Student: The target is a GatB/YqeY domain-containing protein.

Target sequence: MSLKEQLASDLKEAMKEKNQLRKNVITMIRSDIKQVEVDSRVELTDEDVIGIISKQVKQRRDALDEFSKGEREDLVKQAKEEIRWLMTYLPEQLSEEEVSRIVIETKKDVGASSMKDMGMMMAAVLPKLKGRADGKLVSELVKKHLQS

Starting binder: MDLYKLTDPELRYVKNRLKAPIGQFEDDVIYAIEEAGEDTGDEEETIRLKAAVFRIFAGPLAEVDEIFEEIRKR

Computed backbone of the complex, before any changes:
């Protein structure tokens, strides 16, 4: 069963359970998929869908960081639950050690040496992770290895 | 909540929370059309009706995006 099919099935289940937060999460994923498919006129693969979900996780993590600064604990709690639902569609996450190994190997492969190479490093590292690592963790590890 | 004081990540979050109910209503209509199509067996009309619903909801969803972009720029 494809991710698109799983999302449609899960939406029906969430409707029956009247789980509003779960419905919101699934609806926003499906809305982004539909927009991309309309714009590109192609059907998205599971890999494409994983990319959409990973982007939505990042967006919620960015908002969560800001809500935490503003002491909006209700929004922090809500964003965390949304991230939990989104993560159920992503592959098993890599550990910090596994991400570090990929970052170190990639730095060697592309010849990156300083912070001016941050963009090049991120462009080379992110495709290797394919939704298996938090973008903030990746960014921090890339910075760490470029500054050393 | 003052939308003009929100950071970009916060504003995007609020925008998406507004869009979610609109998308859910669209999905409810699509579901009803699919059930009716199973009763009639008219696959071509079902496809046409679903496309019409997508077109109907695309405008309001785009307006939400435009409004929030104007807010973000200020």

Tutor: All structures and binding effects here are computed predictions, plausible but not measured.

Student: The first round makes Q24N and D27W. Binder Q24 hydrogen-bonds to target Q20 and N24, while binder D27 touches target L11 and forms a salt bridge with R30. Should this variant bind worse than the start?

Tutor: Yes, it is predicted to bind far worse, with no reliable placement on the target. Trading a salt bridge for a bulky ring may be responsible, though the changes aren't separated. The start remains the current lead.

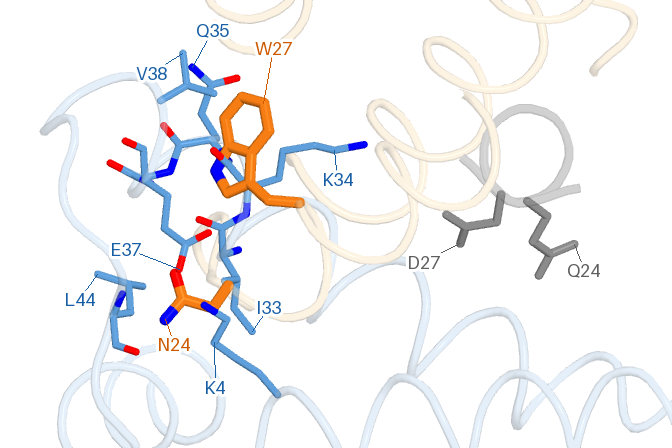
Q24N and D27W overlaid on the earlier pose, with old side chains gray, new ones orange and target residues, including K34 and V38, blue. Here and below, any dashes link polar atoms that lie close in one sampled model; some don't hold up in repeat predictions, and the text doesn't count them.

Student: I can only afford improvements. Does R12W qualify? Binder R12 rests against target Q59.

Tutor: It qualifies; predicted binding rises, making this the current lead. W12 lies against target Q59 and R60. A broad, neutral ring probably suits that arginine better than another positive charge does.

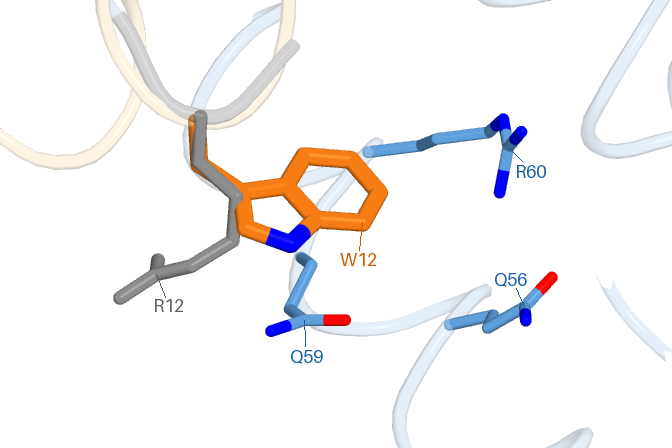
R12W beside target Q56, Q59 and R60.

Student: Binder R17 now only grazes target Q78 and E82, and binder F54 leans on target K34 and V38. Tell me whether R17S with F54E affects binding.

Tutor: It doesn't appear to in the prediction, so neither is kept. S17 brushes target Q78, and E54 forms a salt bridge with target K34. That charge pair may simply offset the lost packing.

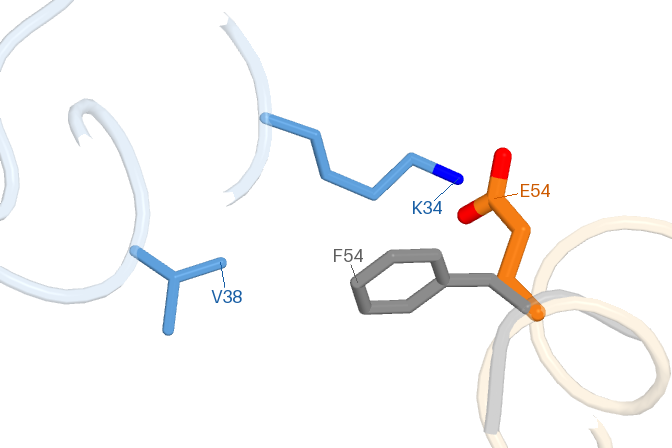
F54E beside target K34 and V38.

Student: Binder E10 touches target F67 and the similarly negative E66. How does binding shift, if at all, with E10Y?

Tutor: Predicted binding shifts sharply downward, and no dependable complex emerges. Removing a repulsion sounds helpful, so the contacts don't explain this. Perhaps the ring doesn't fit.

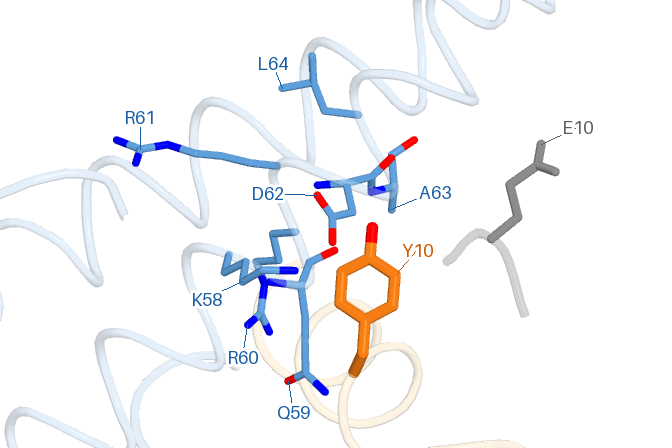
E10Y overlaid on the earlier pose, with target residues K58 through L64.

Student: What are Y13A and G23N likely to do? Binder Y13 nestles among target R60, A63, F67 and A79, hydrogen-bonding to Q78 and E82. Binder G23 hardly reaches target T27.

Tutor: They are expected to diminish binding greatly, leaving the binder's position uncertain. Alanine can neither fill the tyrosine's pocket nor make its hydrogen bonds, a plausible cause, although G23N may contribute.

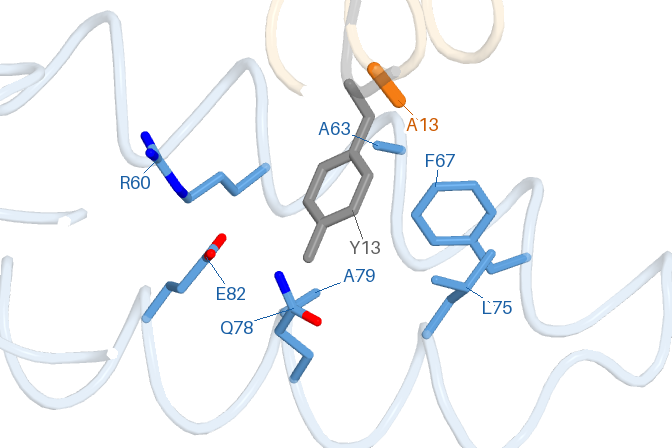
Y13A amid target R60, A63, F67, Q78, A79 and E82.

Student: Binder Q24 currently hydrogen-bonds to target Q20 and touches K23, while binder E34 skims target K12. Should Q24R with E34L bind worse than the current lead?

Tutor: Yes, far worse by prediction, with no trustworthy bound arrangement. Adding a positive charge near one target lysine and removing a negative charge near another could both hurt.

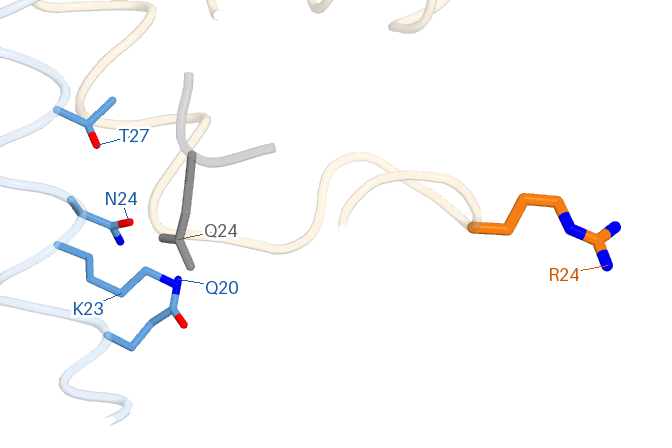
Q24R overlaid on the earlier pose, with target Q20, K23, N24 and T27.

Student: Does Y13W with R17F count as an improvement? Binder Y13 fills the pocket by target F67 and bonds to Q78 and E82, which binder R17 just reaches.

Tutor: It doesn't; modelled binding goes down. W13 still touches target A63, F67, Q78 and A79 but lacks the hydrogen bonds, and F17 finds no lasting partner. This suggests that aromatic bulk cannot replace polar groups here.

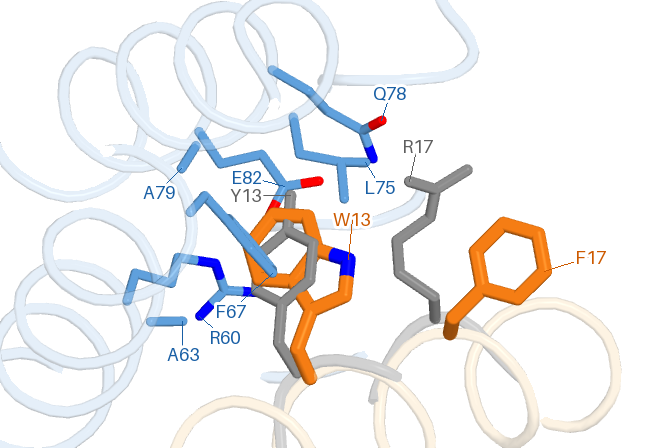
Y13W and R17F with target A63, F67, Q78, A79 and E82.

Student: Binder T7, in a loop, rests on target E66. Does T7I affect binding?

Tutor: It seems to: predicted binding weakens. I7 touches the same glutamate, so the contacts offer no explanation, though a greasy side chain may be a poorer neighbour for that charge.

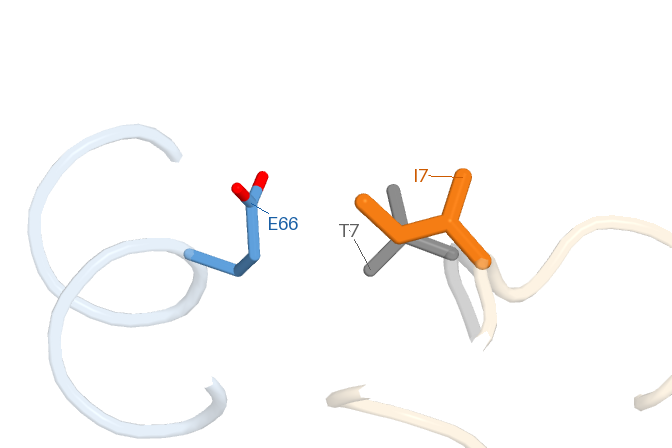
T7I beside target E66.

Student: Which way does binding move with E10P and A20Q? Binder E10 meets target E66 and F67, and binder A20 sits against target N24 and M28.

Tutor: Steeply downward in the prediction, with no convincing placement. Proline may disturb the binder's first helix, and glutamine may crowd a spot suited to alanine. The current lead still carries only R12W.

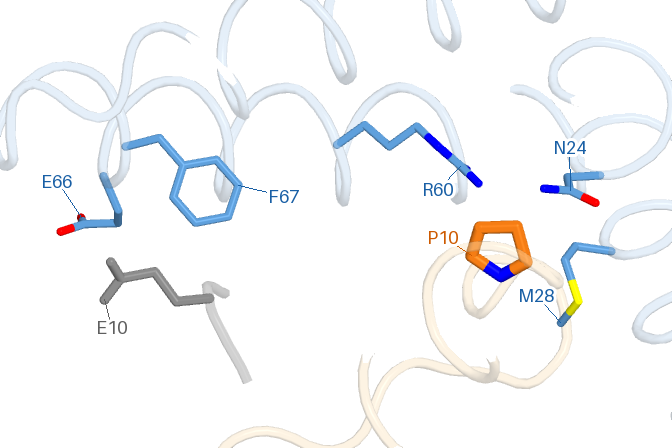
E10P overlaid on the earlier pose, with target residues including E66 and F67.

Student: What should I expect from R17Q with Q24S? Binder R17 has only slight contact with target Q78 and E82, and binder Q24 engages target Q20 and K23.

Tutor: Better predicted binding, so both join the current lead. Q17 hydrogen-bonds to target Q78 and E82, while S24 keeps the bond to target Q20. Glutamine may fit its polar partners better than the longer arginine, but either change could supply the gain.

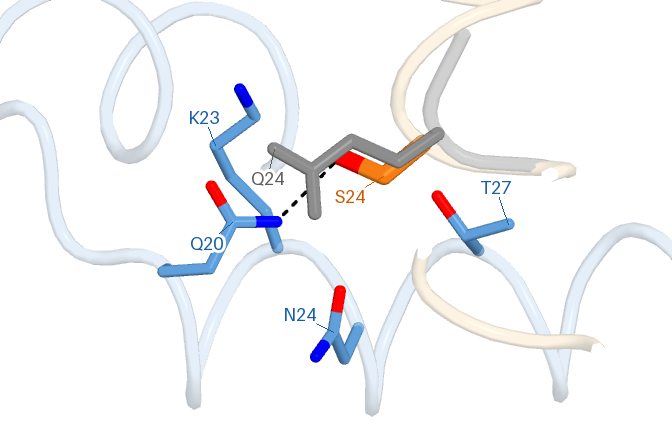
Q24S near target Q20, K23, N24 and T27.

Student: Binder W12 covers target Q59 and R60. Binder D27 touches target L11, hydrogen-bonds to T27 and pairs with R30. Should W12R with D27F bind worse?

Tutor: Yes, much worse as modelled, and the complex is poorly defined. This undoes an earlier gain, and phenylalanine cannot reproduce aspartate's polar bonds, so both changes probably cost something.

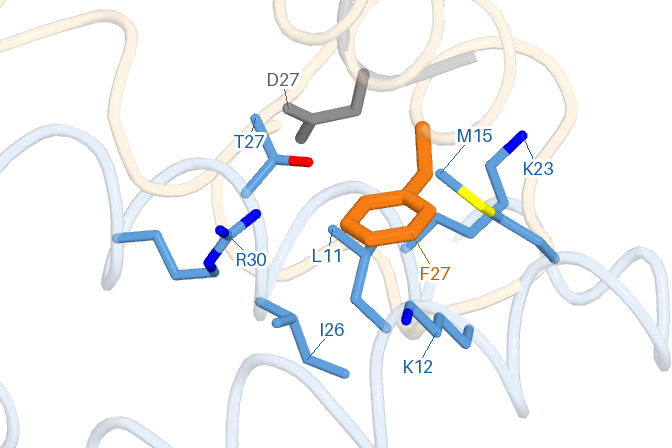
D27F overlaid on the earlier pose, with target residues including L11, T27 and R30.

Student: Does P9L with F54Y earn a place in my budget? Binder P9 sits against target D62, A63 and E66, and binder F54 now only brushes target K34.

Tutor: It doesn't; computed binding drops greatly. L9 and Y54 keep the same neighbours, but binder Y13 trades its hydrogen bond to target Q78 for one to the A79 backbone, and binder K19 leaves target M28. Leucine may be nudging the helix out of position.

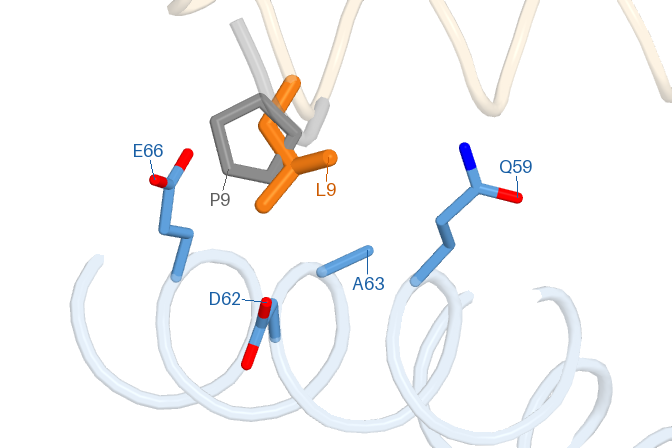
P9L near target Q59, D62, A63 and E66.

Student: Binder Y31 lies on target K12 and M15, and binder F54 still grazes target K34. Tell me whether Y31H with F54E matters.

Tutor: It seems to: predicted binding improves, and both enter the current lead. H31 keeps the contact with target M15, while E54, on the second helix, forms a salt bridge with target K34. That pairing may help, but F54E gives no net gain alongside R17S, so the credit stays unassigned.

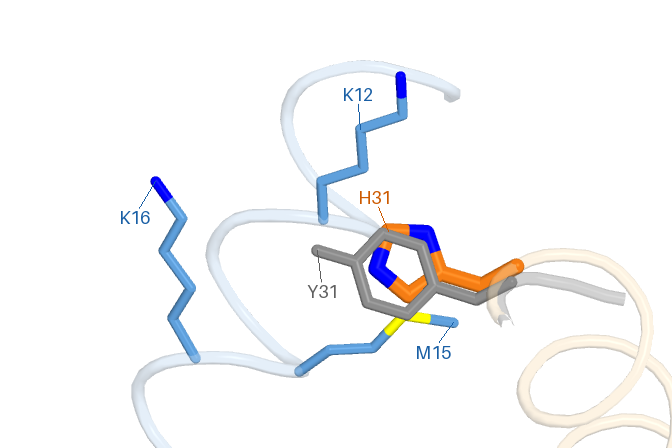
Y31H near target K12, M15 and K16.

Student: Binder S24 hydrogen-bonds to target Q20. How does binding shift with S24D?

Tutor: Far downward, the prediction says. D24 keeps that bond, adds one to target T27 and touches K23, while target K34 switches its salt bridge from binder E54 to E26. These contacts don't readily explain the loss. Partly burying a charge near the binder's own D27 and D28 may be costly.

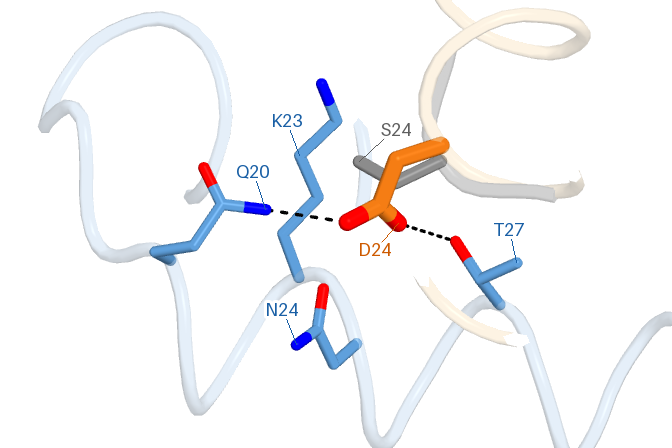
S24D near target Q20, K23, N24 and T27.

Student: What are Y13V and D27S likely to do? Binder Y13 occupies the pocket by target F67, and binder D27 engages target L11, T27 and R30.

Tutor: They are predicted to weaken binding severely. V13 reaches only target A63 and F67, S27 makes just glancing contacts, and binder Q17 loses its hydrogen bonds. Both ends of the helix probably lose their grip.

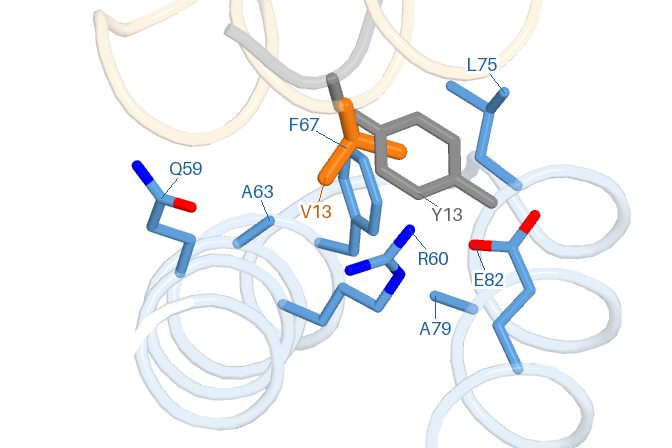
Y13V amid target R60, A63, F67, A79 and E82.

Student: Binder T7 still touches target E66. Should T7S bind worse than the current lead?

Tutor: No, it is expected to bind about the same, and T7 stays. S7 keeps the contact. Considering T7I too, a small hydroxyl-bearing side chain seems to suit this spot.

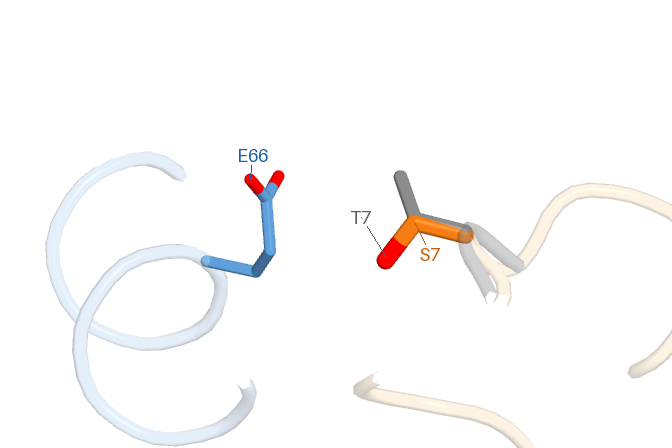
T7S beside target E66.

Student: Which design is best overall?

Tutor: The one carrying R12W, R17Q, Q24S, Y31H and F54E. It is predicted to bind far better than the start, with a confidently modelled interface.

Its sequence: MDLYKLTDPELWYVKNQLKAPIGSFEDDVIHAIEEAGEDTGDEEETIRLKAAVERIFAGPLAEVDEIFEEIRKR

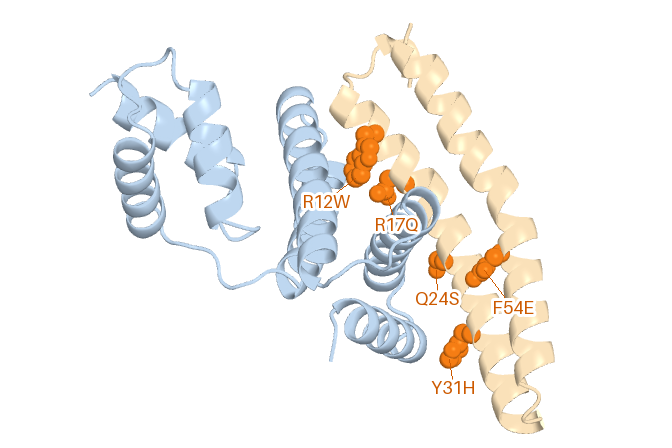
The final complex, with the target pale blue, the binder pale orange and side chains that differ from the start as orange spheres.

Student: So what does this target want from a binder?

Tutor: The predictions favor an interface carried mainly by the binder's first helix. Its apparent anchors are Y13, combining ring packing with hydrogen bonds to target Q78 and E82, and D27, pairing with target R30, though neither is changed alone. Tryptophan at binder position 12, against target Q59 and R60, is the clearest individual gain.

The favored combination also has glutamine at 17 and serine at 24 for hydrogen bonds, histidine at 31 against target M15, and glutamate at 54 facing target K34. It retains a small polar residue at 7, compact P9 and A20, and E10 despite its like-charged neighbour.

The predictions argue against isoleucine at 7, tyrosine at 10 and aspartate at 24. Less certainly, because the changes come in pairs, they discourage replacing binder Y13 or D27, enlarging P9 or A20, and placing proline at 10 or arginine at 24.